Scientist: The target is a cupin domain-containing protein from Candidatus Hydrogenedentes: MDSRPYLKVNAETQDKERSICGFRQRLLKKEDGAPTSVTRLRTDNAQAHWHRHTHEYYYVLSGEGAIIIDGEEVPVKAGDCVWIRPGHLHQAVGNFEALIMGTPPFDYDDVIMEPPGA

The starting binder is a nanobody: QVQLVESGGGMVQPGGSLRLSCAASGFTFSKYMMAWVRRAPGKGPEWVSTILNIVYITYYADSVKGRFTISRDNAKNTLYLQMNSLKPEDTALYYCARNGRYLLDLSPEALDYWGQGTQVTVSS

In silico complex, binder last:
Amino acid sequence: MDSRPYLKVNAETQDKERSICGFRQRLLKKEDGAPTSVTRLRTDNAQAHWHRHTHEYYYVLSGEGAIIIDGEEVPVKAGDCVWIRPGHLHQAVGNFEALIMGTPPFDYDDVIMEPPGA
Amino acid sequence: QVQLVESGGGMVQPGGSLRLSCAASGFTFSKYMMAWVRRAPGKGPEWVSTILNIVYITYYADSVKGRFTISRDNAKNTLYLQMNSLKPEDTALYYCARNGRYLLDLSPEALDYWGQGTQVTVSS
């Protein structure tokens, strides 16, 4: 059963899925029981959204672009790490590849498309 | 106080080129995404192109991709649109506009201040 001290996943074994932010390969998910979700994302036509509970982290693997956070353009390039606290509208712009981490793990019901305060 | 003043329009034959300029004043130009919007005779506004303010990523309507190039010079507070391979359907009043939203929105509704426009006419 799941008594091992680790779970190892290679992105190449994971389906490429369309998400609101681009094309993703989920590596660690809520159902795995890990305290943090980890996703490899290629950004593409990302939609603005925010989370009520989950802290979101971008670690940029390649390419360059920006994340618009509450209207501020935050440039990103390979090697940048960005922490977005819950409650802040954000939208990736441009085409870059990143690891996306969420603590607690991303939940479908915790992805809000309407701007905060609406 | 916010002022956007377009120039560089005119009459040109199909296949020709024009370069539009927009002088911005009354706000911190480098803090805003900027756009070009056009209004053809008898039609509503059509978004043409947007440029980000720091990394200068650009977006284009499908109807102009490969022919138009948006650019900006933050030191001169100026927005540009290079228009090549012009077609009669490009005939319109072209507006420089400022994005007033908290996010990238490629629609005319995202734009809070507009210039008075410069006319581009493409005909033989």
């Amino acid at each position: 059963m799941d008594s091992r001290p680790y779970l190892k996943v290679n992105a190449e074994t994971q389906d490429k899925e369309r998400s609101i932010c681009g094309f993703r390969q989920r590596l660690l998910k809520k159902e795995d029981g890990a305290p943090t979700s980890v996703t490899r994302l290629r950004t593409d036509n990302a939609q603005a959204h925010w989370h009520r509970h989950t802290h979101e982290y971008y670690y940029v693997l390649s390419g360059e672009g920006a994340i618009i956070i509450d209207g501020e353009e935050v440039p990103v390039k390979a090697g940048d790490c960005v922490w977005i606290r819950p409650g802040h509208l954000h939208q990736a712009v441009g085409n870059f590849e990143a690891l996306i981490m969420g603590t607690p793990p991303f939940d479908y019901d915790d992805v809000i498309m309407e701007p905060p305060g609406a | 106080q916010v002022q956007l003043v377009e120039s560089g329009g005119g009459m040109v034959q199909p296949g020709g080129s024009l370069r539009l300029s927009c002088a911005a004043s009354g706000f911190t130009f480098s803090k805003y995404m900027m756009a070009w919007v056009r209004r053809a005779p008898g039609k509503g506004p059509e978004w043409v192109s947007t440029i980000l303010n720091i990394v200068y990523i650009t977006y284009y309507a499908d109807s102009v991709k490969g022919r138009f190039t948006i650019s900006r010079d933050n030191a001169k507070n100026t927005l540009y649109l290079q228009m090549n391979s012009l077609k009669p359907e490009d005939t319109a009043l072209y507006y420089c506009a400022r994005n007033g939203r908290y996010l990238l929105d490629l629609s005319p509704e995202a734009l809070d201040y507009w210039g008075q426009g410069t006319q581009v006419t493409v005909s033989s």

Where does it sit?

Colleague: Against target strands and their neighboring loops. In CDR2, the backbone of binder residues 53 to 55 hydrogen-bonds to target E73, with nonpolar side chains packing nearby. CDR3 reaches target A48, D70, G71, Q91 and V93, while M33 in CDR1 rests on target I68. Numbering is sequential along each chain. All structures and binding effects here are a model's presumably reasonable guesses, not measurements.

Scientist: The first trial is Y102L in CDR3. The tyrosine lies against target D70 and G71, with a backbone-to-backbone hydrogen bond to G71. Is the variant worth pursuing for binding?

Colleague: Yes, it is predicted to bind better and becomes the running best. Leucine keeps only the packing on G71, so the contacts don't explain the gain.

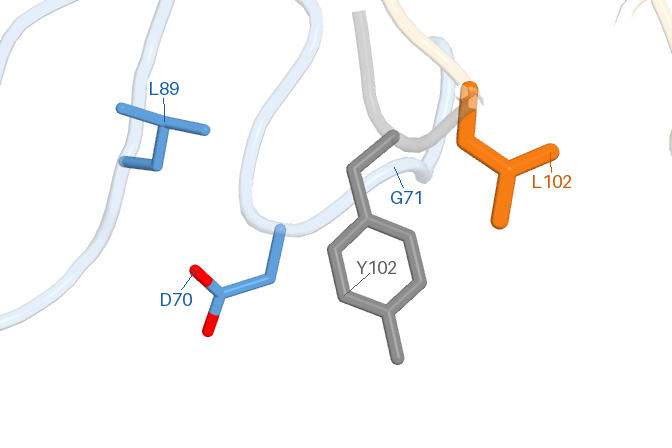
Y102L beside target D70, G71 and L89, with the old side chain gray, the new one orange and target residues blue. Each close-up shows one of several predicted models, with close polar atoms joined by dashes; the text goes by what most predictions agree on, which may be fewer bonds.

Scientist: Binder L104 touches target V93, and its backbone hydrogen-bonds to target Q91. Does L104D bind less or more avidly than the running best?

Colleague: Far less avidly, the prediction says, and the binder has no reliable placement. Aspartate probably puts a charge where V93 needs a nonpolar partner.

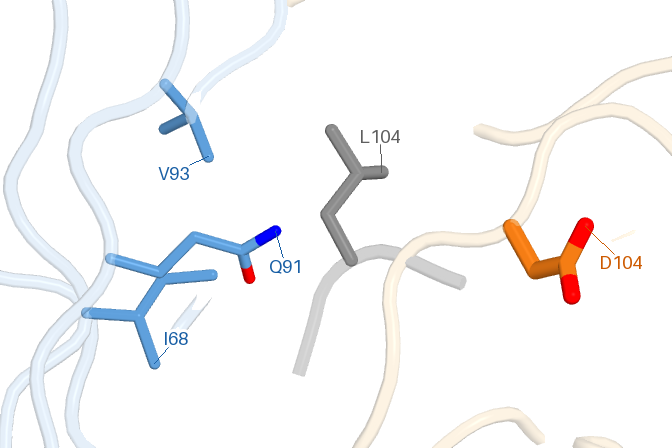
L104D laid onto the earlier design's pose, near target I68, Q91 and V93.

Scientist: In CDR2, I54 packs against target E73 and P75, while Y56 only grazes E73. With I54L+Y56R, is binding tightened or loosened?

Colleague: Loosened, by the look of the prediction. Leucine keeps isoleucine's contacts, and arginine finds no lasting partner. This trial alone can't assign the loss to either mutation.

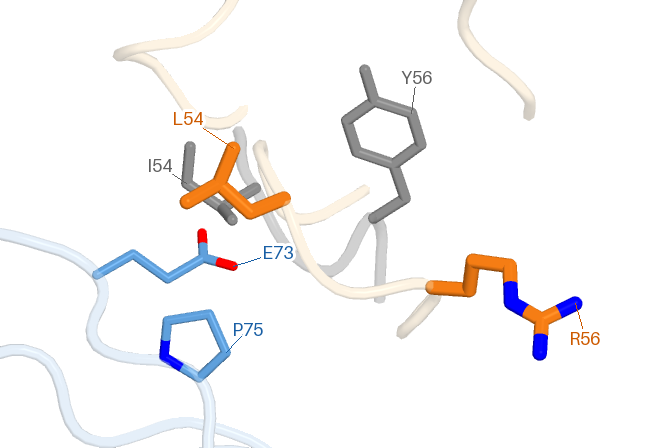
I54L+Y56R with target E73 and P75.

Scientist: Y56H alone replaces that same tyrosine at the fringe of E73. Which word fits its binding, stronger or weaker?

Colleague: Neither; it is predicted to be about equal, and Y56 stays. Histidine makes no persistent target contact, suggesting that the tyrosine's light touch contributes little.

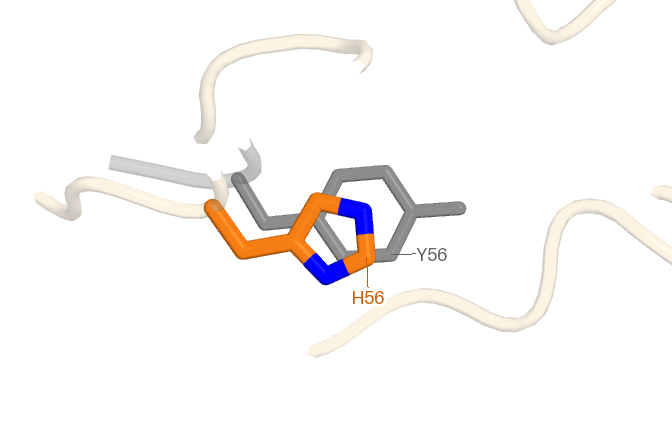
Y56H, with no target residue close enough to be drawn.

Scientist: Then comes I54L alone, changing the side chain against target E73 and P75. Is it affinity-enhancing, affinity-reducing or neutral?

Colleague: Neutral, as modelled, so I54 stays. The packing and backbone hydrogen bond persist, as seems reasonable for an equally large nonpolar residue. That points to Y56R, alone or in combination, as the earlier pair's problem.

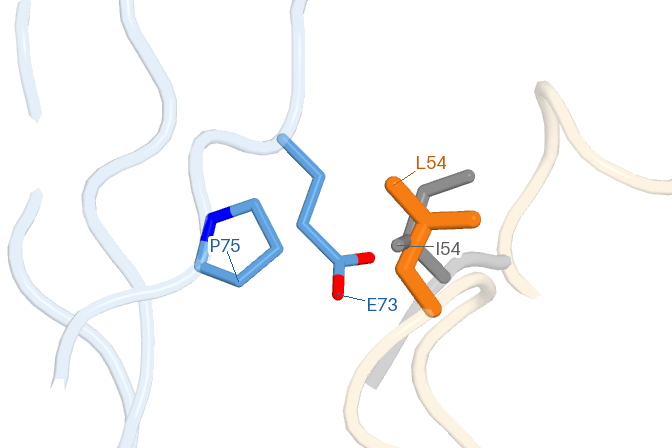
I54L beside target E73 and P75.

Scientist: I54Q+L103V changes that isoleucine again, plus a CDR3 leucine touching target A48 and L89. Is it true that binding would be unaffected?

Colleague: No, predicted binding drops. Glutamine keeps the E73 contacts but loses P75, valine still reaches A48 and L89, and binder L102 regains the backbone bond to G71. Greater polarity at 54 or less bulk at 103 could be responsible.

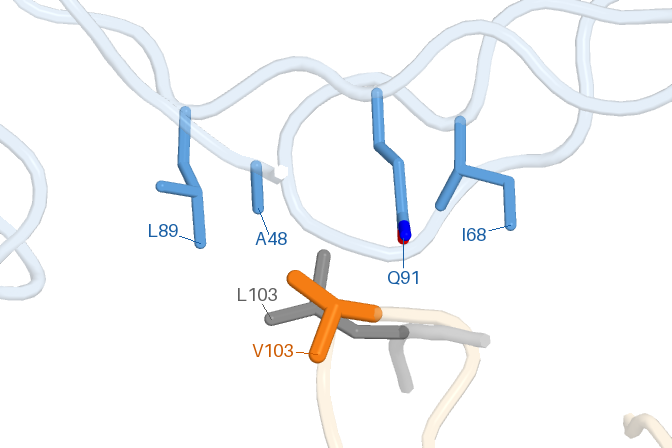
L103V among target A48, I68, L89 and Q91.

Scientist: Binder L52 lies against target E73 and V93. Binder V55 touches target A66 and P75, with its backbone bonded to E73. Is L52R+V55T worth pursuing?

Colleague: No, it is predicted to bind far worse, with no convincing bound arrangement. A long, charged arginine may fit poorly beside V93, even with a glutamate nearby, but the two mutations aren't separated here.

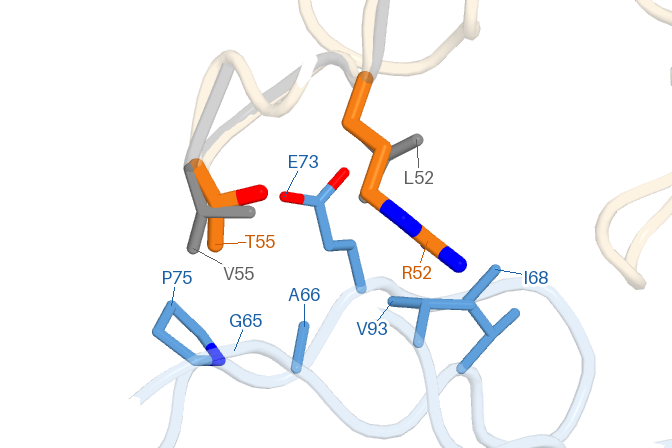
L52R+V55T laid onto the earlier design's pose, near target A66, E73, P75 and V93.

Scientist: Binder N53 touches target E73 and bonds to it through the backbone, while L103 sits on target A48 and L89. Does N53G+L103W bind less or more avidly?

Colleague: More avidly, as computed, and both join Y102L in the running best. Glycine keeps the backbone bond, and tryptophan spans target A48 and P115. Binder V55, I57 and L102 gain packing on target E73, V93 and D70 respectively, while I54 loses P75. The broad ring may cover more loop surface, and glycine may let CDR2 settle differently; either could help.

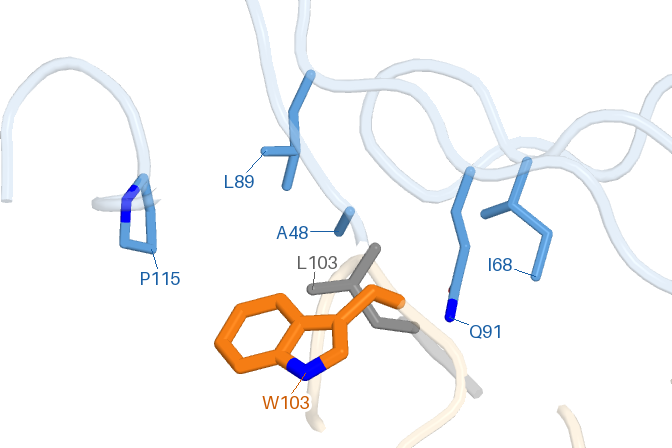
L103W among target A48, I68, L89, Q91 and P115.

Scientist: Binder L102 now touches target D70 and G71, with the backbone bond to G71, and L104 still meets Q91 and V93. Does L102Y+L104E tighten or loosen binding?

Colleague: It loosens it greatly in the prediction, leaving no trustworthy pose. Tyrosine has already fared worse than leucine at 102, and glutamate repeats the negative charge tried at 104. I suspect mainly the charge, though both may contribute.

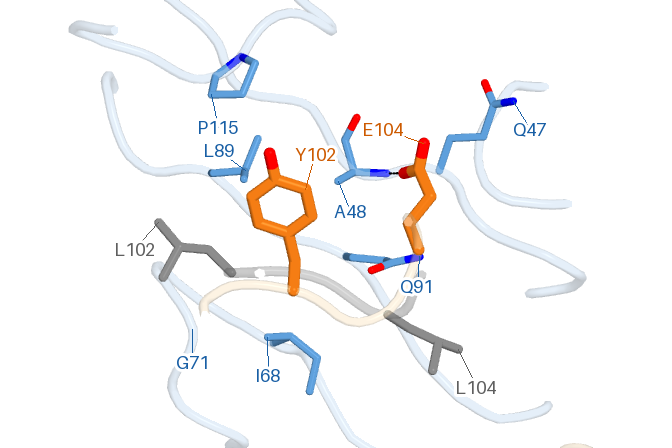
L102Y+L104E with target residues including A48, I68, G71 and Q91.

Scientist: W103I replaces the ring lying on target A48 and P115. Pick the word for its binding: stronger or weaker?

Colleague: Weaker, as modelled. Isoleucine touches A48 and L89 but misses P115. With G53 unchanged, this suggests that tryptophan's reach matters in its own right.

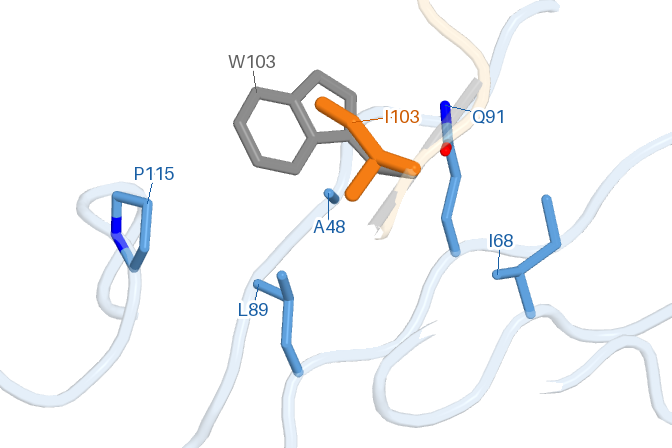
W103I among target A48, I68, L89, Q91 and P115.

Scientist: In CDR2, I57 rests on target G65 and V93, while L102 in CDR3 lies along D70 and G71. How would you classify I57S+L102W: affinity-enhancing, affinity-reducing or neutral?

Colleague: Strongly affinity-reducing, by prediction. Serine only brushes target G94, and binder V55 loses its packing on E73. Tryptophan preserves the contacts at 102, so lost nonpolar packing at 57 is the likelier cause, though it isn't isolated.

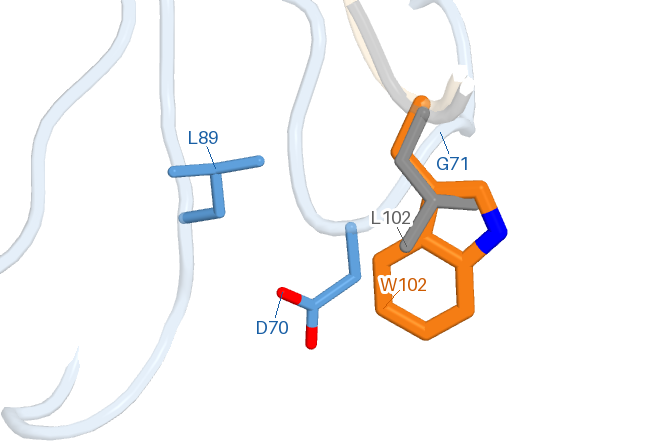
L102W beside target D70, G71 and L89.

Scientist: Binder V55 packs against target A66, E73 and P75, besides its backbone bond to E73. Is it true that V55T would leave binding unaffected?

Colleague: No, binding is expected to rise, and V55T joins the running best. Threonine gives up A66, keeps the rest and adds a hydrogen bond to E73. It resembles valine in shape but offers the carboxylate a hydroxyl, which plausibly explains the gain. This also implicates L52R in the result for L52R+V55T.

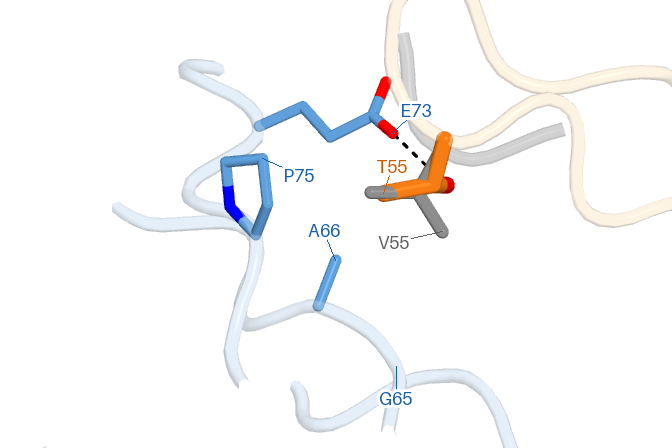
V55T with target G65, A66, E73 and P75.

Scientist: In this running best, I54 touches both target E73 and P75, and its backbone bonds to E73. Is I54G worth pursuing?

Colleague: No, its predicted binding is worse. The backbone bond survives, but the packing disappears, and binder T55 stops packing on E73. Binder Y59 gains a hydrogen bond to the backbone of target G94, apparently too little to replace a nonpolar side chain at 54.

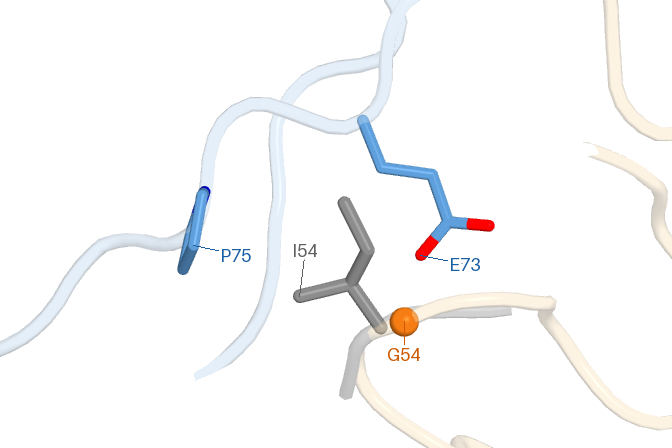
I54G beside target E73 and P75.

Scientist: L104P changes the leucine that touches target V93 and bonds through its backbone to Q91. Does this variant bind less or more avidly?

Colleague: Much less avidly, according to the model. Proline rests against Q91 but loses the hydrogen bond and V93, and binder M33 loses target I68. Proline has no backbone NH and restricts loop shape, so being nonpolar is probably not enough here.

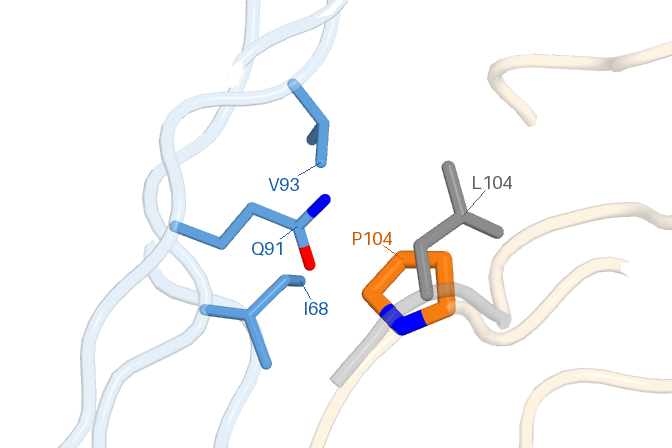
L104P near target I68, Q91 and V93.

Scientist: Binder L52 contacts target E73 and V93, and I54 contacts E73 and P75. With L52D+I54L, is binding tightened or loosened?

Colleague: Greatly loosened, going by the prediction, with no dependable placement on the target. Since I54L alone looks neutral in an earlier background, aspartate is the likely cause. It would remove nonpolar packing and set a negative charge beside E73.

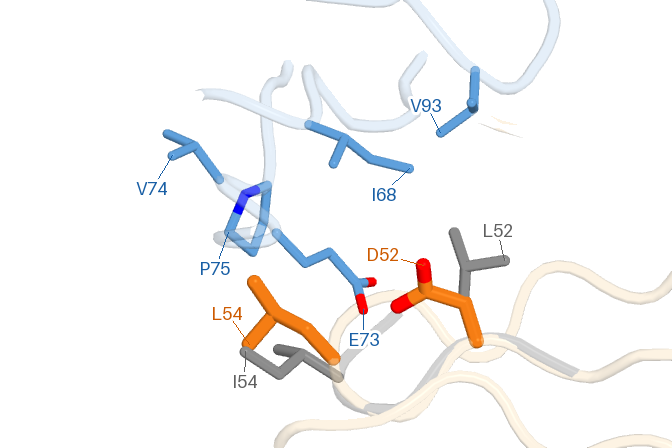
L52D+I54L laid onto the earlier design's pose, near target I68, E73, P75 and V93.

Scientist: Which design is best overall?

Colleague: The one carrying N53G+V55T+Y102L+L103W, which is predicted to bind far better than the start, with a confidently modelled interface. Its sequence is: QVQLVESGGGMVQPGGSLRLSCAASGFTFSKYMMAWVRRAPGKGPEWVSTILGITYITYYADSVKGRFTISRDNAKNTLYLQMNSLKPEDTALYYCARNGRLWLDLSPEALDYWGQGTQVTVSS

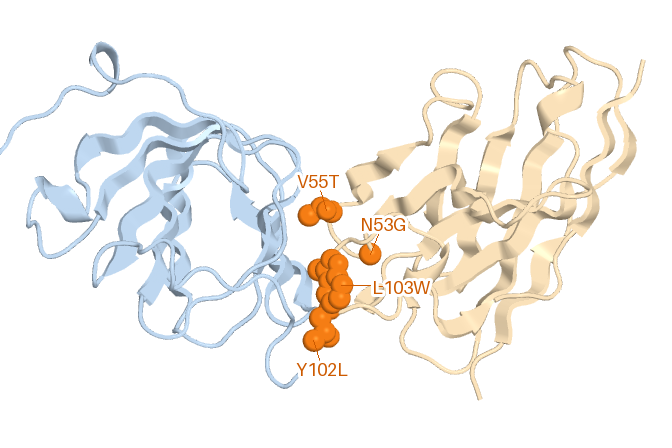
The whole final complex, with the target pale blue, the binder pale orange and side chains that differ from the start as orange spheres.

Scientist: So what does this target want from a binder?

Colleague: The predictions favor a CDR2 that holds target E73 through the backbone of residues 53 to 55, with threonine at 55 adding a hydrogen bond. Glycine suffices at 53. Around those bonds they favor nonpolar packing: leucine at 52 against target V93, isoleucine or leucine at 54 against P75, and probably isoleucine at 57 against G65 and V93.

In CDR3, they favor leucine over tyrosine at 102 beside target G71, tryptophan at 103 across A48, L89 and P115, and leucine at 104, touching V93 with its backbone free to bond to Q91. They argue against charge at 52, acidic residues or proline at 104, and glycine at 54. Less certainly, they also disfavor arginine at 56 and serine at 57.